User: Which surface of this type 11 methyltransferase does the 87-residue minibinder cover?

Target: MKVRESGMPDRGMWEKFFDPCKIIIQMGLDSQVRDVVEVGCGYGTFTISVAKVISGQIHAYDIDEEMIHITQAEAEKAKLNNVNAVLRDIIADGTGLPDESVDYVMLFNILHLETPELLLKEANRILRSGGKLGIIHWNYDPSTPRGPSMEIRPKPKACIRWAEQVGFHSPKRYDLKPYHYGIVLTK

Starting binder: MKLSPEDEKKFRRLFREFRREGRKIVANPELTNEELAKEAAKAYKKYAKEFKKNGLRDALPKFRRYIILSKVGEQIFYSQKQMRKLD

Modelled complex:
Amino acid sequence: MKVRESGMPDRGMWEKFFDPCKIIIQMGLDSQVRDVVEVGCGYGTFTISVAKVISGQIHAYDIDEEMIHITQAEAEKAKLNNVNAVLRDIIADGTGLPDESVDYVMLFNILHLETPELLLKEANRILRSGGKLGIIHWNYDPSTPRGPSMEIRPKPKACIRWAEQVGFHSPKRYDLKPYHYGIVLTK
Amino acid sequence: MKLSPEDEKKFRRLFREFRREGRKIVANPELTNEELAKEAAKAYKKYAKEFKKNGLRDALPKFRRYIILSKVGEQIFYSQKQMRKLD
Repeated sequence: MKVRESGMPDRGMWEKFFDPCKIIIQMGLDSQVRDVVEVGCGYGTFTISVAKVISGQIHAYDIDEEMIHITQAEAEKAKLNNVNAVLRDIIADGTGLPDESVDYVMLFNILHLETPELLLKEANRILRSGGKLGIIHWNYDPSTPRGPSMEIRPKPKACIRWAEQVGFHSPKRYDLKPYHYGIVLTK
Repeated sequence: MKLSPEDEKKFRRLFREFRREGRKIVANPELTNEELAKEAAKAYKKYAKEFKKNGLRDALPKFRRYIILSKVGEQIFYSQKQMRKLD
């Protein structure tokens, strides 16, 4: 597949690094989960797979209007009616959702910023008691084919520590071969 | 930092332009991770200059956050700290 004329990498390139259907099941997303928030939905790679298996809605946030349009189009193509794609800077403005209103928050490939605690605090606020936080990142391994700078790449223990500092507990770690790790924690 | 409606339009335009350029950089299979970082730094420096020219100097922290949170930023081996040094 050639690189797109708009300069955007094609979907196939991104999906080489993820098997979204397998990953979301490993991370505890299934028909027992009702409402979900995804921070940084991108091309909708996980968004569509999650929407197909949950019993409620997925609120898919991104700061990039093009990503929102792509995710909406993919949901329409898949004939899904439970995807709410939201253009919003949640660092600046929060999610806009009420306290304790969702069951699962996805922080997939998003905690490599300087202030990860802001996203984690918002996740904790909007989760119901017993709700789950899912974290995915590139392995802390300079040999991965892509991924953020090693300087900002979180290690699993750091993600757990940050999440525990805002009130999450009972971490479970997953090896998401070939290049990623997953963590699920509980509110 | 709250931008006026006009400054918000300028911000979004410049971010879209950066994003387009960043996607070309990331998609180039011939670049090593080190070369990706160099190209990303060049692109950032160019657009930081455009932000200043457009009266958006105070929006540079927001721009850096947008870069890191974007799917392009996930693929670029470049940090917010390194970007600040190029302002």

Expert: It covers the target's acidic Asp64, Glu65, Glu66 and Asp89, a largely nonpolar patch around Ile63, Ile91, Ile110, His112 and Leu113, and the loop from Arg146 to Ser149. All structures and outcomes here are computed, so each verdict on binding is a prediction from a modeled interface, not a measurement.

User: The starting binder is the first parent sequence. What happens with F15K in helix 1 and L31Q in a loop?

Expert: The design comes out behind in the prediction. Phe15 rests against target Ile63, whereas Lys15 forms a salt bridge with target Glu65, and binder Arg12 loses its own bridge there. Position 31 has no stable contact either way. Losing aromatic packing may be the cost, though neither edit is isolated.

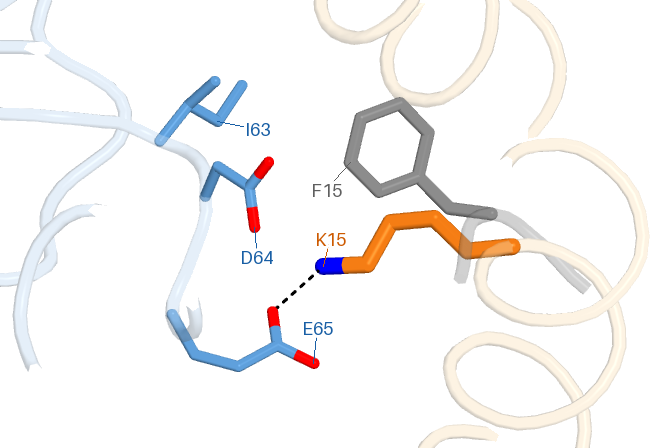
F15K near target Ile63, Asp64 and Glu65, with the old side chain gray, the new one orange and target residues blue. Only one of the repeated predictions is pictured each time, with dashes for its possible hydrogen bonds; only those that persist from model to model count as bonds in the text.

User: And R20V in helix 1?

Expert: It is predicted to be harmless, and the parent sequence stays. Neither side chain engages the target consistently, although binder Phe15 loses its contact with target Ile63.

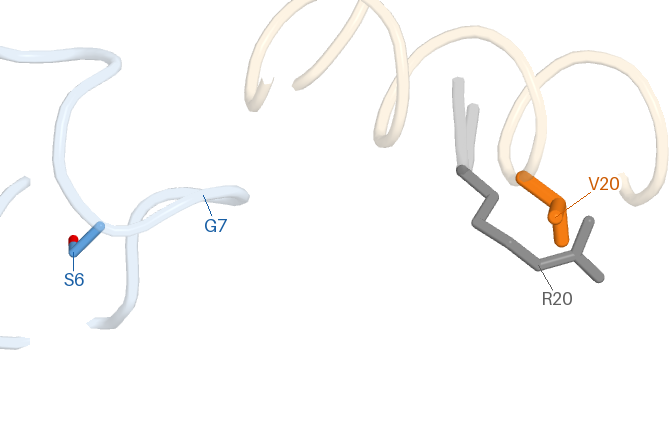
R20V beside target Ser6 and Gly7.

User: What about R12Y with K24N, in the same helix?

Expert: The prediction is about level, so neither is kept. Tyr12 gives up arginine's salt bridge to target Glu65, and position 24 has no lasting contact before or after. That bridge seems dispensable, perhaps because binder Arg16 also pairs with Glu65.

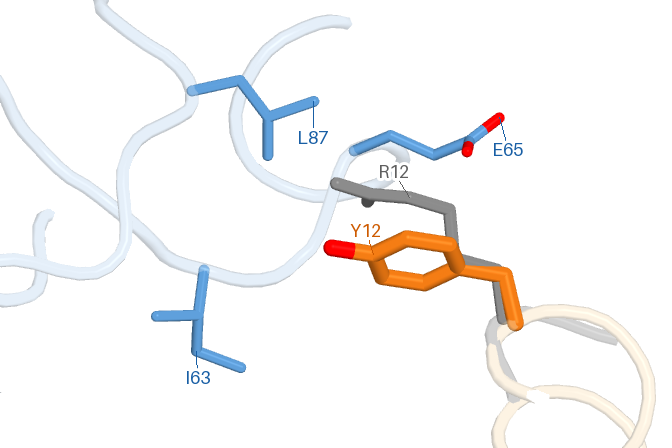
R12Y with target Ile63, Glu65 and Leu87.

User: How does I68M in helix 3 fare?

Expert: It comes out ahead in the prediction and enters the parent sequence. Met68 lies against target His112 and Leu113 as isoleucine does, though this model lacks the backbone hydrogen bond to His112. Binder Leu69 gains contact with target Ile63. A flexible, unbranched side chain may help the helix settle onto this nonpolar patch.

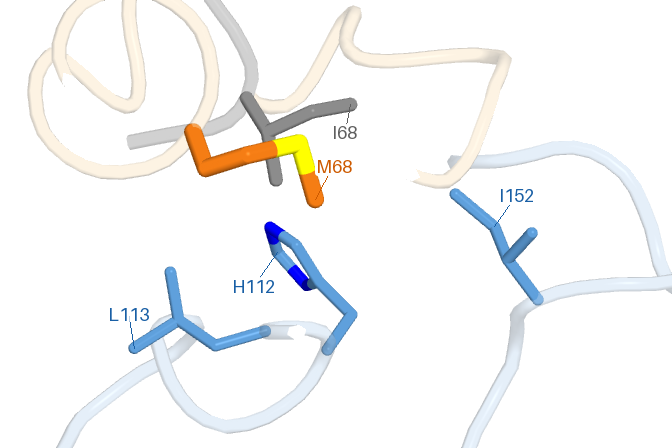
I68M with target His112, Leu113 and Ile152.

User: What do E74N in helix 4 and S79L in the following loop do?

Expert: This design falls far behind in the prediction and is dropped. Glu74 contacts target Phe18 and hydrogen-bonds to target Asn109 and Trp138, while the shorter Asn74 only grazes the site. Leu79 sits more firmly against target Ile152 than serine does, but binder Gln80 loses its hydrogen bond to the backbone of target Glu114. Lost reach at position 74 is a plausible cause, although Leu79 may share the blame.

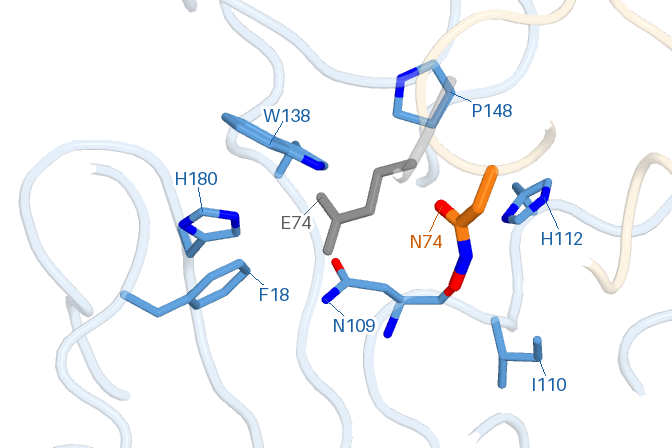
E74N among target Phe18, Asn109, His112, Trp138 and Pro148.

User: And I76T, in that loop?

Expert: It makes little predicted difference, so Ile76 stays. The smaller, more polar threonine loses isoleucine's contact with target His112, suggesting that this contact contributes little.

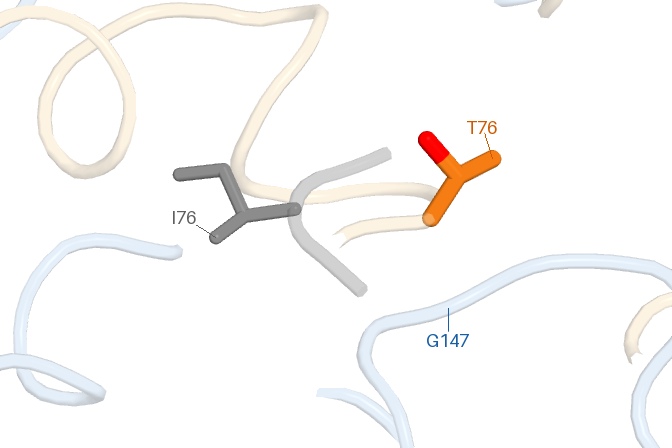
I76T near target Gly147, with the old binder overlaid on the new pose.

User: What comes of R19M in helix 1?

Expert: The edit is predicted to be helpful and is carried forward. Arg19 forms salt bridges with target Asp64 and Glu66, whereas Met19 merely brushes Asp64. Binder Arg23 shifts from target Gly7 and Met8 onto Glu66. Neighboring arginines may have been competing for this patch, but the contacts do not clearly explain the gain.

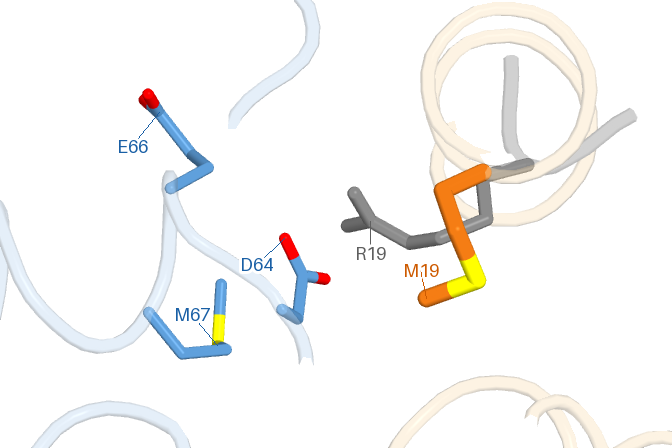
R19M facing target Asp64, Glu66 and Met67.

User: How about K71Y and G73S in helix 4?

Expert: Together they are predicted to be neutral, and the parent sequence stands. Lys71 lies against target Gly42 and Tyr43. Tyr71 hydrogen-bonds to Tyr43 and reaches target Pro9 and Met67, while Ser73 adds a hydrogen bond to target His112, which glycine hardly meets. Removing water from these polar groups may offset the new bonds.

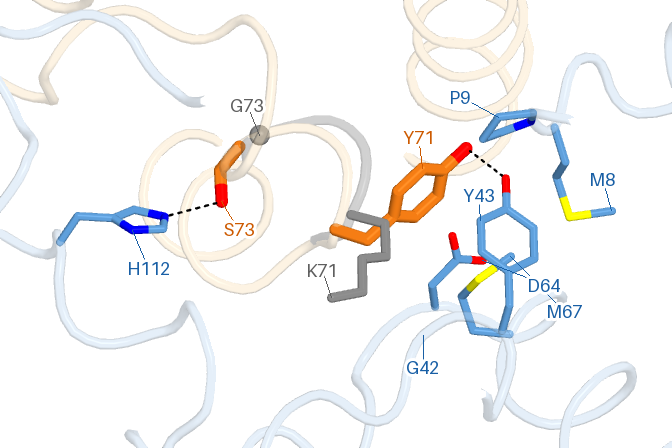
K71Y and G73S with target Pro9, Tyr43, Met67 and His112.

User: What does Q80V in helix 5 change?

Expert: Very little in the prediction, and it is not adopted. Valine keeps glutamine's packing against target Glu114 but cannot hydrogen-bond to its backbone. New contacts from binder Leu69 to target Ile63 and Leu113 may compensate.

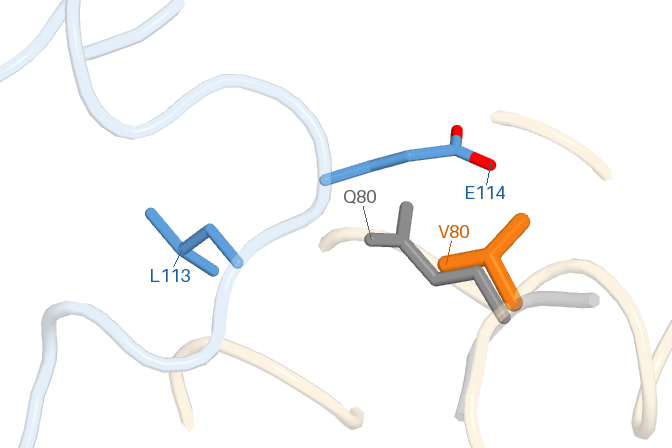
Q80V next to target Leu113 and Glu114.

User: Suppose M68I restores the isoleucine, alongside E74Q?

Expert: The design roughly ties in the prediction, so Met68 and Glu74 remain. Both residues at position 68 contact target His112 and Leu113. Gln74, as long as glutamate, still reaches target Asn109 and Trp138 and adds Trp14 and His112. Length may matter more than charge there, though the paired edits could mask each other.

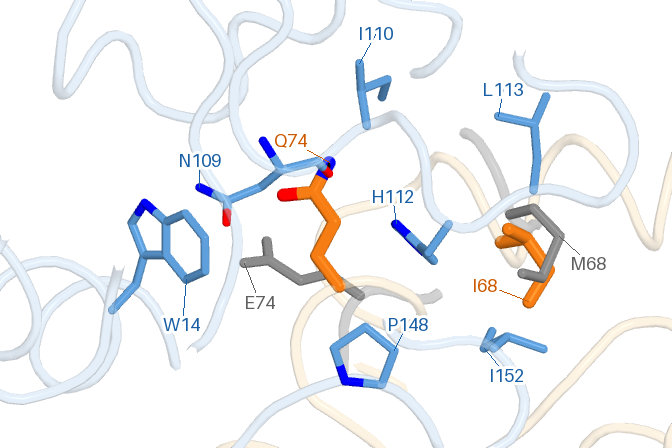
E74Q and M68I with target Trp14, Asn109, His112 and Leu113.

User: And A27V in helix 1?

Expert: It is predicted to be harmless, with no gain to carry forward. Alanine touches target Pro9, and valine touches target Met13 instead, apparently an even exchange of nonpolar contacts.

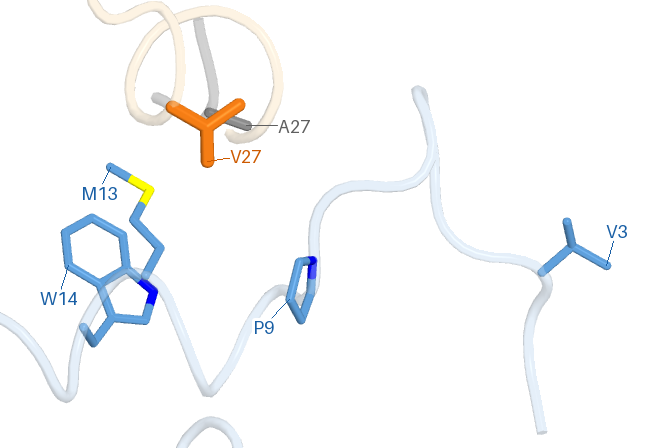
A27V near target Pro9, Met13 and Trp14.

User: What about the loop edits F77Q and Y78L?

Expert: They come out ahead in the prediction, and both join the parent sequence. Phe77 hydrogen-bonds through its backbone to target Ser149, while Gln77 bonds to the backbone of target Gly147. Position 78 only skims target Ile152 in either form. Elsewhere, binder Asn33 gains a bond to the backbone of target Thr144, and binder Met68 loses its packing. A polar side chain may suit the target loop's available backbone, but neither edit can be credited alone.

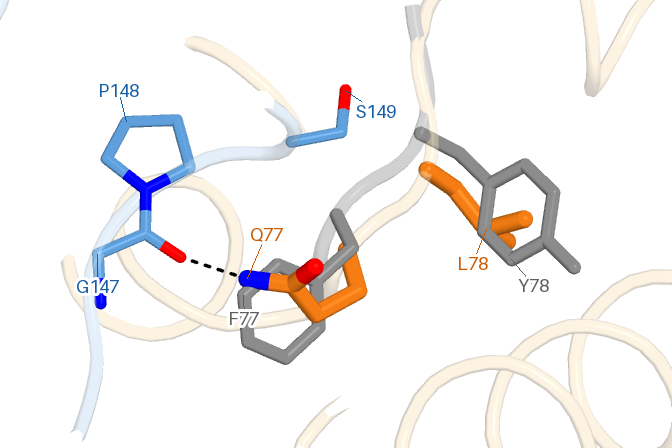
F77Q and Y78L by target Gly147, Pro148 and Ser149.

User: How do M19H in helix 1 and Q75W in helix 4 compare?

Expert: The pair is predicted to be harmful and is left out. His19 hydrogen-bonds to target Asp64, which methionine scarcely reaches. Trp75 keeps glutamine's contacts with target Trp14 and Arg146 and adds Met13, Phe17 and Trp138. However, binder Asn33 and Tyr66 lose hydrogen bonds to target Thr144 and Asp89, respectively. Accommodating the new rings may disturb the fit elsewhere.

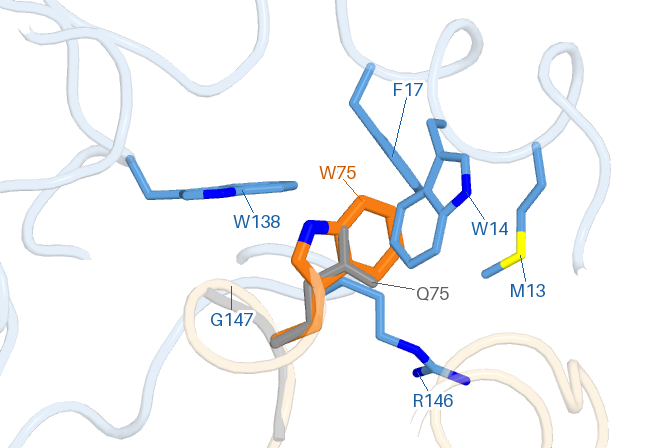
Q75W among target Met13, Trp14, Phe17, Trp138 and Arg146.

User: What about the charge reversal R65E in helix 3?

Expert: The prediction hardly moves, and Arg65 stays. Glutamate loses the salt bridge to target Asp89 but still leans on target Ile91. Binder Met68 and Leu69 gain packing against target His112 and Leu113, which may balance the loss.

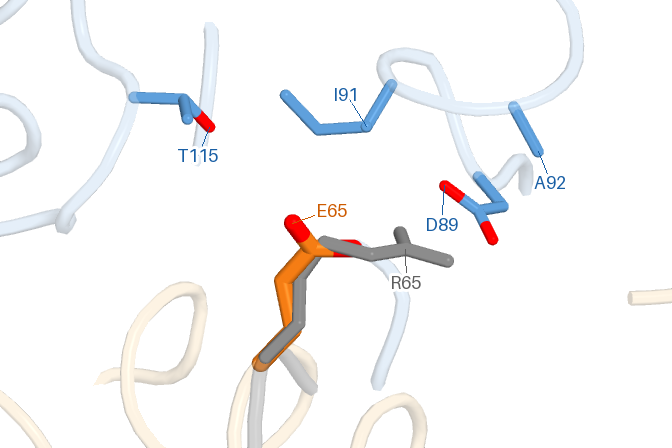
R65E near target Asp89, Ile91 and Ala92.

User: And R16K in helix 1?

Expert: It comes out even in the prediction, leaving the parent sequence unchanged. Lysine preserves arginine's salt bridge to target Glu65, so either positive side chain appears to serve.

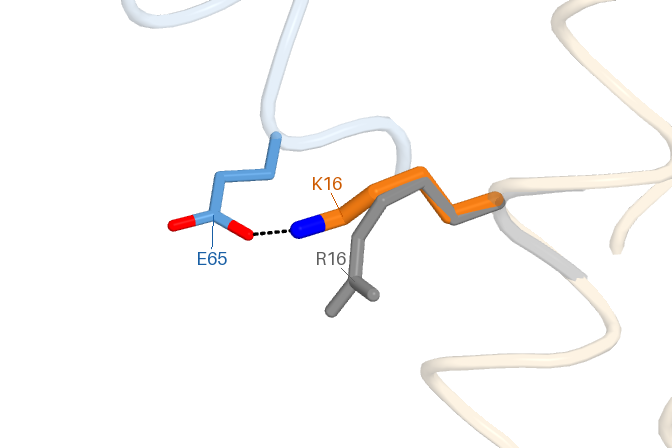
R16K opposite target Glu65.

User: Which design ranks best overall?

Expert: The one carrying R19M, I68M, F77Q and Y78L. It comes out far ahead of the start in the prediction, and its interface is modeled with confidence.

Final binder: MKLSPEDEKKFRRLFREFMREGRKIVANPELTNEELAKEAAKAYKKYAKEFKKNGLRDALPKFRRYIMLSKVGEQIQLSQKQMRKLD

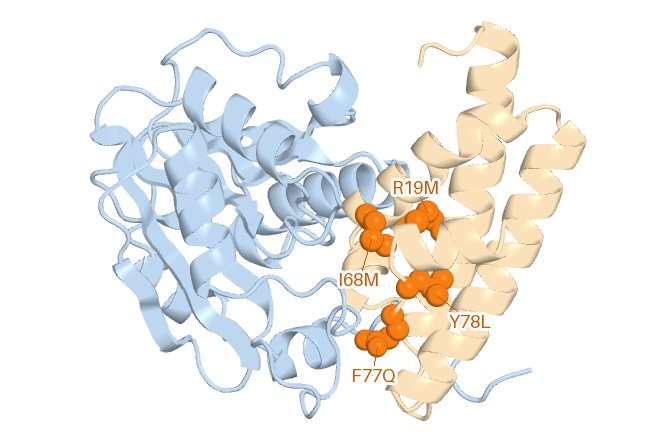
The final complex, with the target pale blue, the binder pale orange and side chains that differ from the start as orange spheres.

User: What does this target want from a binder?

Expert: The predictions favor nonpolar or aromatic side chains at binder positions 15, 66 and 69, covering target Ile63, Ile91 and Ile110, with methionine at 68 beside target His112. Position 74 appears to need a polar side chain long enough to reach target Asn109 and Trp138, such as glutamate or glutamine. Along the target's Arg146 loop, the favored combination is binder Gln75, Gln77 and Leu78.

Binder arginines at 12, 16, 23, 65 and 84 meet the target's acidic residues, but not every salt bridge matters: those at 12 and 65 seem expendable, and methionine outranks arginine at 19.

The predictions argue against lysine at 15, a shortened side chain at 74, and histidine at 19 with tryptophan at 75, although each warning comes from paired edits. Extra contacts alone do not ensure stronger predicted binding, so weigh each against what the rest of the interface loses.